User: The target is a bacterial KTSC domain-containing protein, possibly just one domain of it, and the binder is a 64-residue minibinder.

Target: MKESFLGVKWGTNISALPEFKKIAGKEDVAYYENPTKIYTVFEVENPSVIYGFYKDQFFATYIQVDTFTVFERVKEHISEKFGTPKTILKMKARQTIYRWKHQGIKIKLKLFELEGKMKLAFYYTPLSNKLNAAQRSSFPVVQGRVTGPDESTRQEIHKDLKLQRALDVMGF

Starting design: MDILEELKKFKNKDDAVDYFFGRLVDYLVEEDEGYQIPYLKDEYIEAKKMSKDEFLKFVEENFL

Folding the sequences together gives this model.
Amino acid sequence: MKESFLGVKWGTNISALPEFKKIAGKEDVAYYENPTKIYTVFEVENPSVIYGFYKDQFFATYIQVDTFTVFERVKEHISEKFGTPKTILKMKARQTIYRWKHQGIKIKLKLFELEGKMKLAFYYTPLSNKLNAAQRSSFPVVQGRVTGPDESTRQEIHKDLKLQRALDVMGF
Amino acid sequence: MDILEELKKFKNKDDAVDYFFGRLVDYLVEEDEGYQIPYLKDEYIEAKKMSKDEFLKFVEENFL
């Protein structure tokens, strides 16, 4: 995997990218689009690309996949370049996740059958790991210990309404 | 096991709220979607103000 995505190096500070337009943000995370570029990503013409920044540093891209035909083509293309993905099946949620890891980059291609959604994301793991740890530790419940009646229900939590509201601005 | 059935088993509503949001935060981190967690903090604060019946309805309507 290259040190950059669509010509932007991972970790680049947003201050070096004046053409980027902020579309959302909260706390240490902000999301931008680049309206000055028309590009093809994995043979998808002019897709919506959202750039994620943690503490102003480029750590992620999010690309909406509009059709199952494109989804299969993207999966095949990434697999040819980076090998067979790890496949994670969440049967009750009807969710399938294909994951590739390569040299500090994590790629996730997700199918949400119940919602009819398909998502592609790239993460720069040195920053995304820090973000995940910081966000988890900052939430009051995790620090206050959680006692449940049993361990079996973790995959049943429906996330889409909250995710939908949080992602509506980003088009994700 | 249905998350609503688990939540109903809690006698203390605050414990049920903590359990649900703890599970949701853990899930988001596992899925590399921790960027959504700041948006959940307001929902958590509001959920702590609800009765148990209100909270169960809130979960069913917004997360299921």

How does this design sit on the target?

Reply: It leans mainly on its second and third helices. Binder Glu31, Asp32 and Glu33 form salt bridges with a cluster of target lysines: Lys90, Lys106, Lys108 and Lys110. Binder Phe21, Val25, Ile37, Leu40 and Tyr44 gather around target Phe139. All structures and changes in binding here are computed by a model, not measured.

User: What does Leu64Phe do?

Reply: It is predicted to be harmless but brings no gain, so the starting design remains the current lead. Leu64, at the binder's tail, has no lasting target contact, and the phenylalanine cannot be placed reliably.

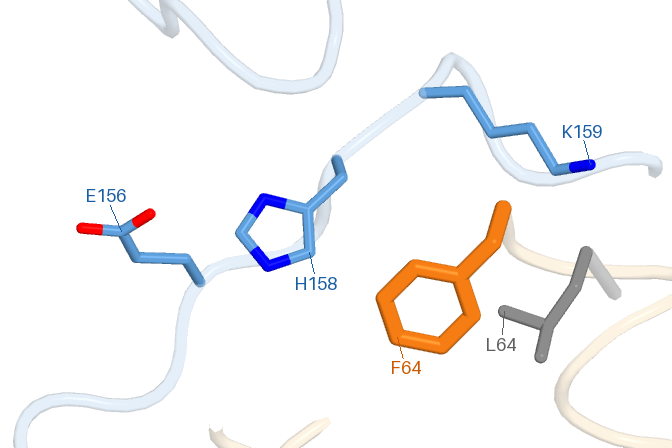
Leu64Phe is shown with target Glu156, His158 and Lys159, with the old side chain gray, the new one orange and target residues blue. In every panel, a dashed line is a polar contact in that particular model; the text counts only contacts that most of the models share.

User: And Glu33Gln together with Leu64Phe?

Reply: The modelled interface holds level, and neither edit is kept. In helix 3, Gln33 gives up the salt bridge to target Lys110, while Phe64 only grazes the target. The binder shifts, and its Gly34 backbone gains a hydrogen bond to target Asn132, which may help offset the loss.

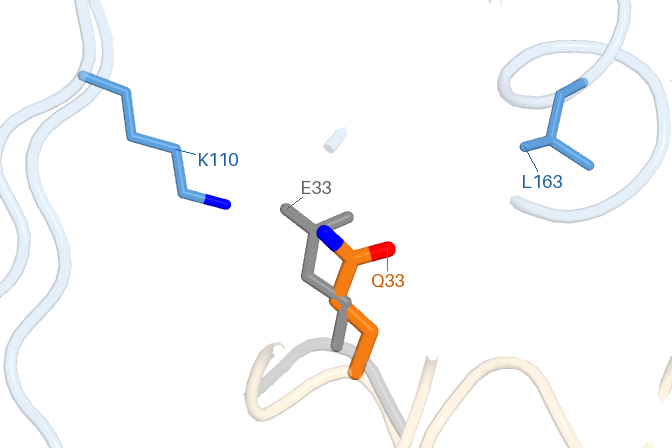
Glu33Gln is shown with target Lys110 and Leu163.

User: What about Leu40Phe?

Reply: This is predicted to be harmless, and the current lead stays. The helix 3 side chain leaves target Phe139 and rests against target Arg165, apparently an even trade.

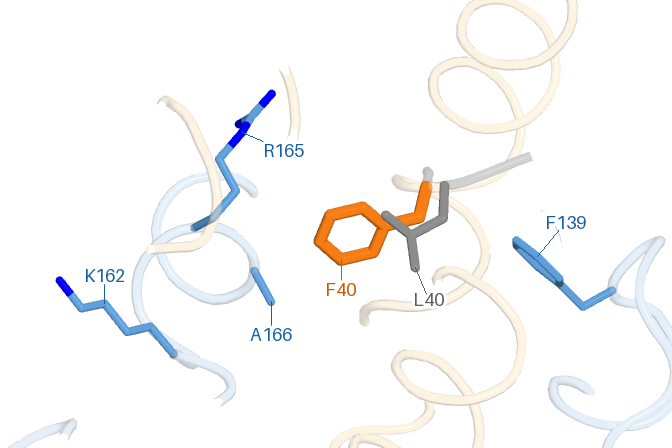
Leu40Phe appears with target Phe139, Lys162, Arg165 and Ala166.

User: How do Phe10Leu and Lys41Glu fare?

Reply: They make no appreciable predicted difference and are dropped. Loop residue 10 hardly reaches the target in either form. Glu41, in helix 3, loses lysine's salt bridge to target Glu27 and hydrogen bond to Ser138. New contacts elsewhere, including a salt bridge from binder Asp26 to target Arg154, may compensate.

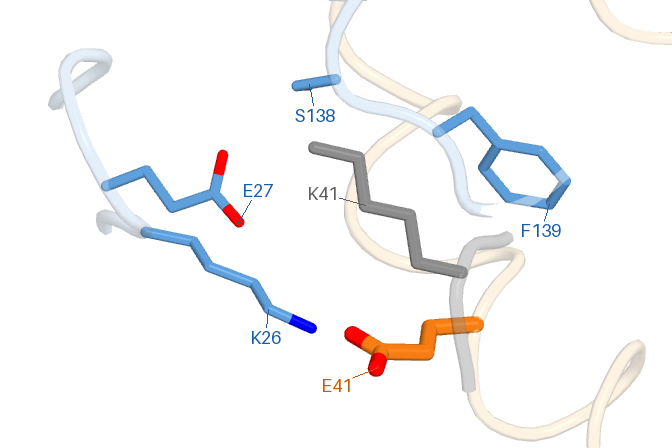
Lys41Glu is shown with target Lys26, Glu27, Ser138 and Phe139.

User: What happens with Asn62Ser?

Reply: The edit is predicted to be harmless, leaving the current lead in place. Both small polar side chains merely brush the target from helix 4, so there is probably little to gain or lose.

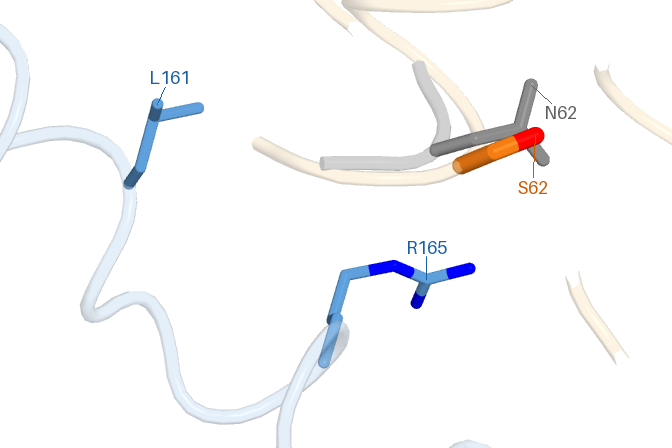
Asn62Ser appears with target Leu161 and Arg165.

User: And Tyr19Phe with Lys41Arg?

Reply: The modelled interface neither improves nor deteriorates, so both are set aside. In helix 2, Phe19 keeps target Pro149 but exchanges Val146 and Gly148 for Ile157. Arg41 preserves the salt bridge to target Glu27 and adds hydrogen bonds to Gln135 and the Ser138 backbone. However, the pose shifts and binder Leu40 leaves target Phe139, so extra hydrogen bonds need not mean a net gain.

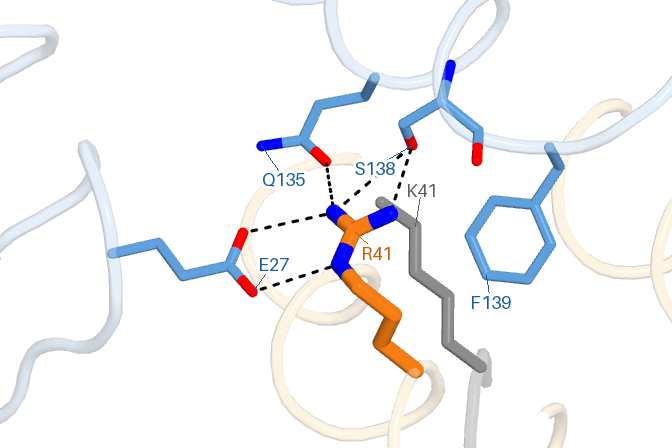
Lys41Arg is shown with target Glu27, Gln135, Ser138 and Phe139.

User: What do Glu6Ile and Val25Ala do?

Reply: The pair is predicted to be helpful, and this design becomes the current lead. In helix 1, Ile6 still lies against target Thr153, without glutamate's hydrogen bond or its contact with target Pro149. In helix 2, Ala25 meets target Arg136 and Phe139 as valine does. The binder shifts, and its Gly34 backbone hydrogen-bonds to target Asn132. A smaller residue at 25 may let the helices settle differently, but neither edit is tested alone.

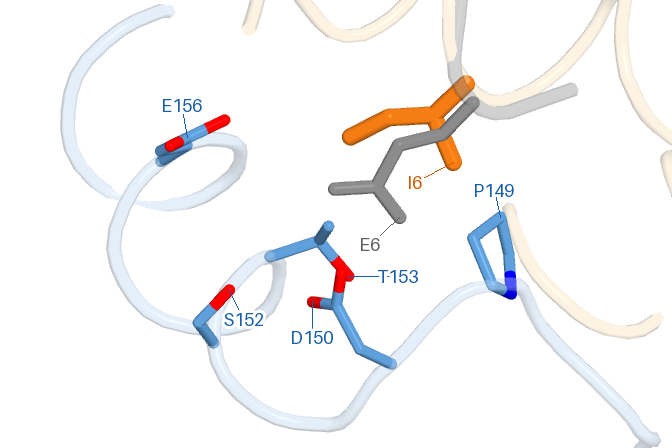
Glu6Ile appears with target Pro149, Thr153 and Glu156.

User: How about Arg23Glu and Gln36Lys?

Reply: The modelled interface deteriorates sharply, and both are rejected. In the current lead, Arg23 of helix 2 lies against target Ile157 and Arg154, despite the like charge. Gln36 of helix 3 touches target Leu167 and hydrogen-bonds to the Asp168 backbone. Reversing the charge beside target Arg154 might seem attractive, but this design has no dependable pose, so the contacts cannot show which edit does the damage.

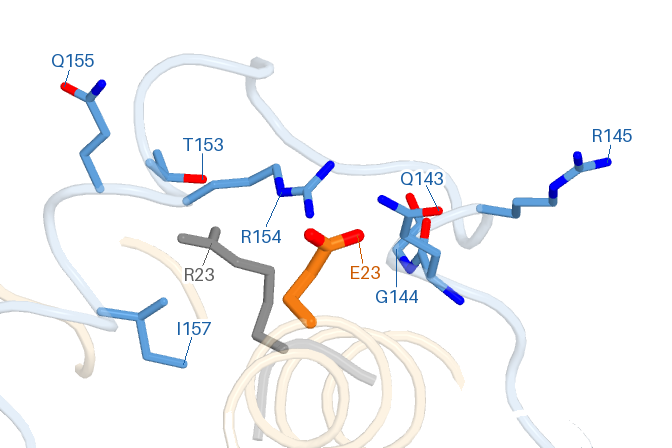
Arg23Glu is laid onto the earlier design's pose, with target Arg154, Gln155 and Ile157.

User: What about Asp32Glu with Leu64Phe?

Reply: Together they are predicted to be harmful, so the current lead stands. Asp32, in the loop between helices 2 and 3, forms salt bridges with target Lys106 and Lys108 and rests on Tyr123. Neither replacement can be positioned with confidence. Since Leu64Phe alone is neutral in the starting design, suspicion falls on Asp32Glu: the charge is the same, but the longer side chain may not fit.

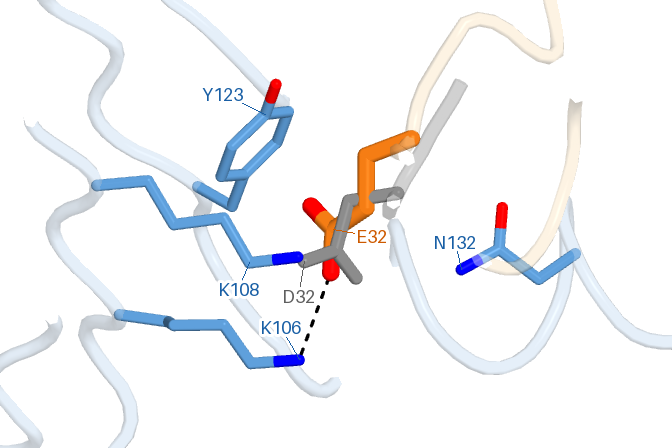
Asp32Glu is shown with target Lys106, Lys108, Tyr123 and Asn132.

User: And Ile3Tyr with Glu33Met?

Reply: The modelled interface improves, and both edits join the current lead. In helix 1, Ile3 only skims target Asp160, whereas Tyr3 settles against target Ile157. Met33 loses the salt bridge to target Lys110 and the hydrogen bond to Gln164, while binder Tyr19 gains contact with target Thr147. Added packing may outweigh the lost polar contacts, though the credit cannot be divided between the edits.

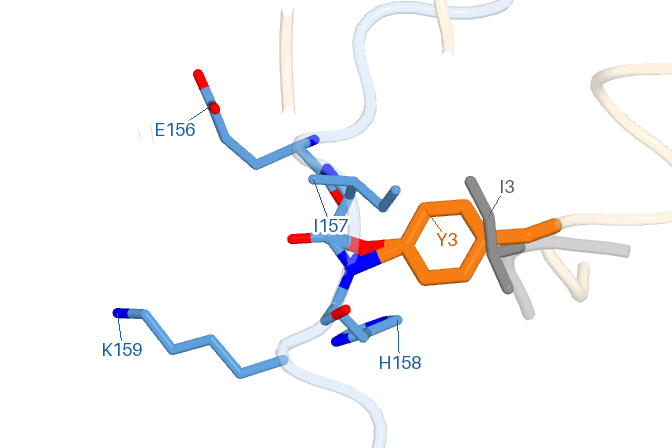
Ile3Tyr appears with target Glu156, Ile157, His158 and Lys159.

User: What does Phe63Glu do?

Reply: It is predicted to be harmful and is not kept. Phe63, in helix 4, makes a hydrophobic contact with target Leu163, while glutamate scarcely reaches target Lys162 and Arg165. Binder Tyr35 also loses contact with target Tyr31 and Phe172, so the ring may help seat the binder beyond its own neighborhood.

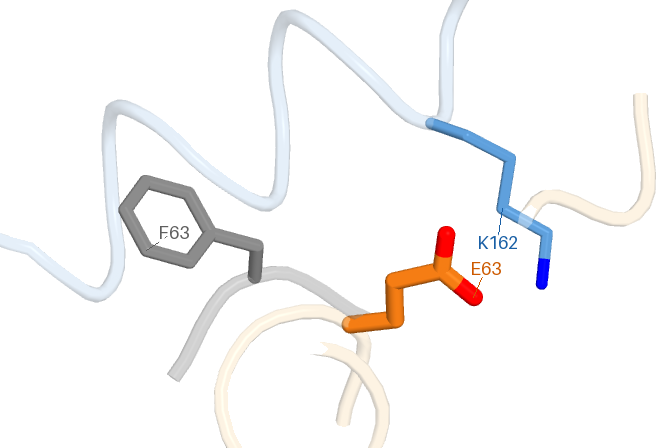
Phe63Glu is shown with target Lys162, with the old binder laid onto the new pose.

User: How do Ala25Asp and Leu64Glu fare?

Reply: The modelled interface deteriorates greatly, and the current lead is unchanged. Ala25 sits against target Arg136 and Phe139, whereas Leu64 is peripheral. Valine and alanine both fit at 25, so pressing a charge against target Phe139 is a plausible cause. That remains an inference, as the edits come together and the new pose is uncertain.

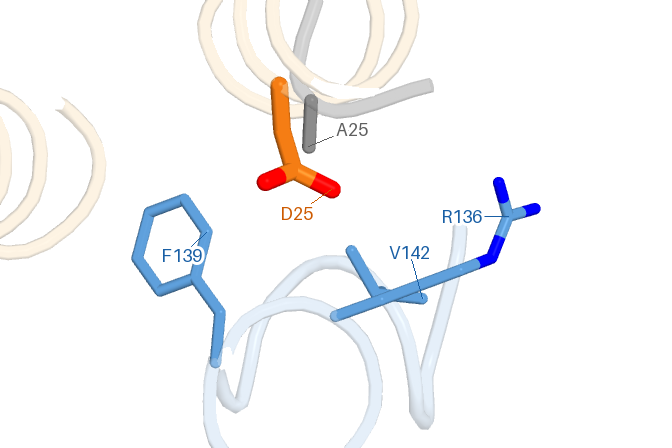
Ala25Asp appears with target Arg136, Phe139 and Val142.

User: What happens with Ile6Val and Glu31Asp?

Reply: They are predicted to be very harmful and are discarded. Val6 keeps target Pro149 but loses Thr153. At the end of helix 2, Asp31 retains the salt bridge to target Lys90 and adds others to Lys108 and Lys110, yet binder Tyr19 loses target Thr147 and Gly148. Shorter side chains may draw the binder away from useful packing, but the contacts do not clearly explain so large a drop.

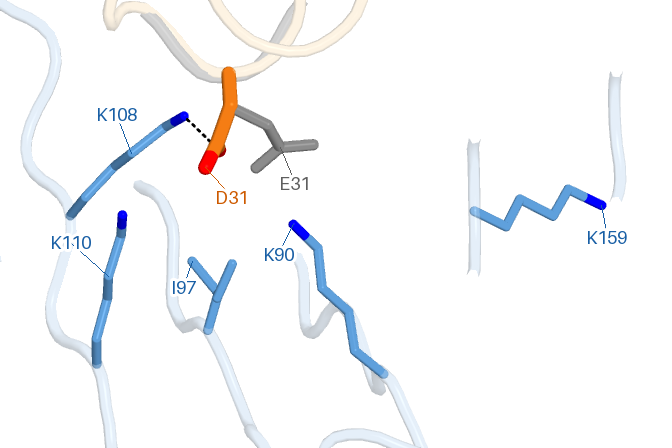
Glu31Asp is shown with target Lys90, Lys108 and Lys110.

User: And Ile37Val with Pro38Ile?

Reply: The modelled interface deteriorates severely, so neither is carried forward. In helix 3, Ile37 nestles against target Gln135, Arg136 and Phe139, and Pro38 against target Lys26, Glu27 and Gln135. No reliable pose emerges for the new design. Valine offers less hydrophobic surface, and replacing proline changes both bulk and backbone preference; either could spoil a close fit.

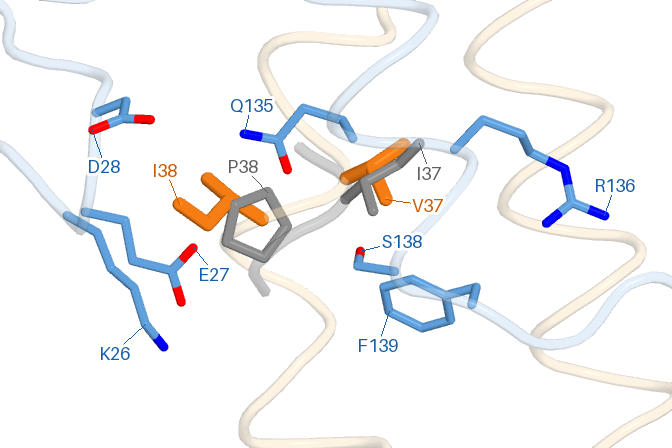
Ile37Val and Pro38Ile appear with target Lys26, Glu27, Gln135, Arg136 and Phe139.

User: What about Tyr35Asp?

Reply: This edit is predicted to be helpful and enters the current lead. In helix 3, Tyr35 touches target Val29, Tyr31, Tyr62 and Phe172. Aspartate keeps target Val29 and Tyr31, picks up Phe59 and Leu131, and hydrogen-bonds to Tyr31, as binder Gln36 now also does. The gain belongs to this edit alone, perhaps because a short hydrogen-bond acceptor suits the target's tyrosine hydroxyl better than a bulky ring does.

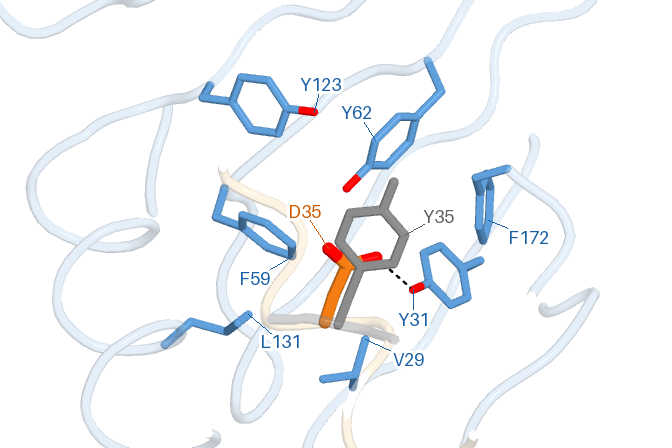
Tyr35Asp is shown with target Val29, Tyr31, Phe59, Tyr62, Leu131 and Phe172.

User: What do Asp18Leu and Phe21Leu do?

Reply: The modelled interface deteriorates, and these helix 2 edits are dropped. Residue 18 moves from target Val141 to Pro140 and Val142. Leu21 still meets target Phe139, though without an aromatic ring, and binder Tyr19 loses target Val146 and Thr147. The missing ring or the disturbed neighbor could be responsible, but the edits are not separated.

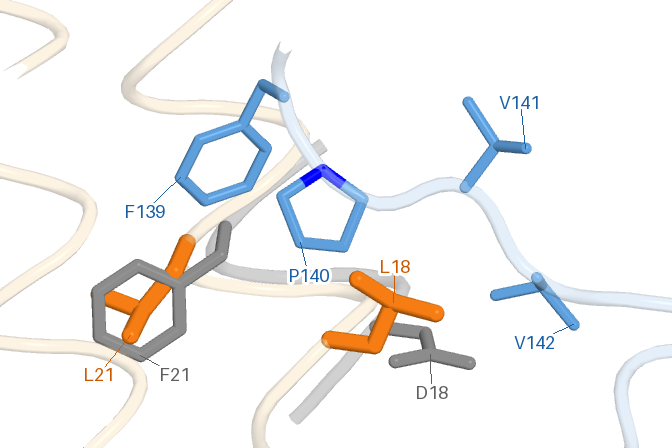
Asp18Leu and Phe21Leu appear with target Phe139, Pro140, Val141 and Val142.

User: And Val29Trp in the binder?

Reply: It is predicted to be strongly harmful, so the current lead stays. Both side chains reach target Asn132 and Arg136 from helix 2. With tryptophan, however, binder Tyr27 loses its hydrogen bond to target Lys90, and binder Asp35 loses target Phe59. The large ring may wedge the surfaces apart.

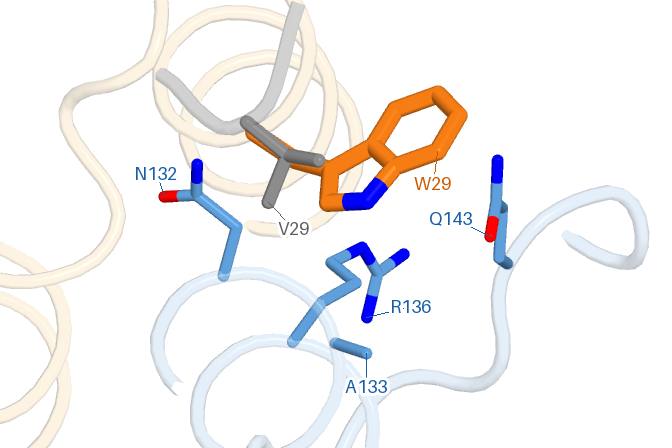
Val29Trp is shown with target Asn132, Ala133, Arg136 and Gln143.

User: Which design is best overall?

Reply: The one carrying Ile3Tyr, Glu6Ile, Val25Ala, Glu33Met and Tyr35Asp. Its modelled interface improves greatly on the start and is predicted with confidence.

Final design: MDYLEILKKFKNKDDAVDYFFGRLADYLVEEDMGDQIPYLKDEYIEAKKMSKDEFLKFVEENFL

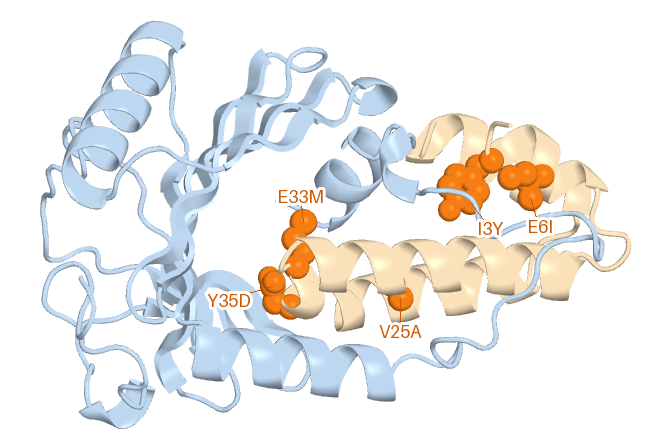
The final complex is shown with the target pale blue, the binder pale orange and side chains that differ from the start as orange spheres.

User: What does this target want from a binder?

Reply: The predictions favor acidic side chains facing the target's basic residues: binder Glu31 and Asp32 against target Lys90, Lys106 and Lys108, binder Asp26 against target Arg136, and binder Asp42 against target Lys26. Length seems to matter at 31 and 32, although both swaps come paired with other edits. The salt bridges from binder positions 33 and 41 appear dispensable.

They also favor a nonpolar surround for target Phe139, built from binder Phe21, Ala25, Ile37, Leu40 and Tyr44, with Pro38 alongside. Single edits give the clearest preferences in the binder: aspartate over tyrosine at 35, compact valine over tryptophan at 29, and phenylalanine over glutamate at 63. Ile6 with Ala25, and Tyr3 with Met33, are supported only as pairs.

The predictions argue against great bulk at binder position 29 and a negative charge at 63. More tentatively, they discourage an acid at 25 and the paired replacements tried at 18 and 21, 23 and 36, and 37 and 38.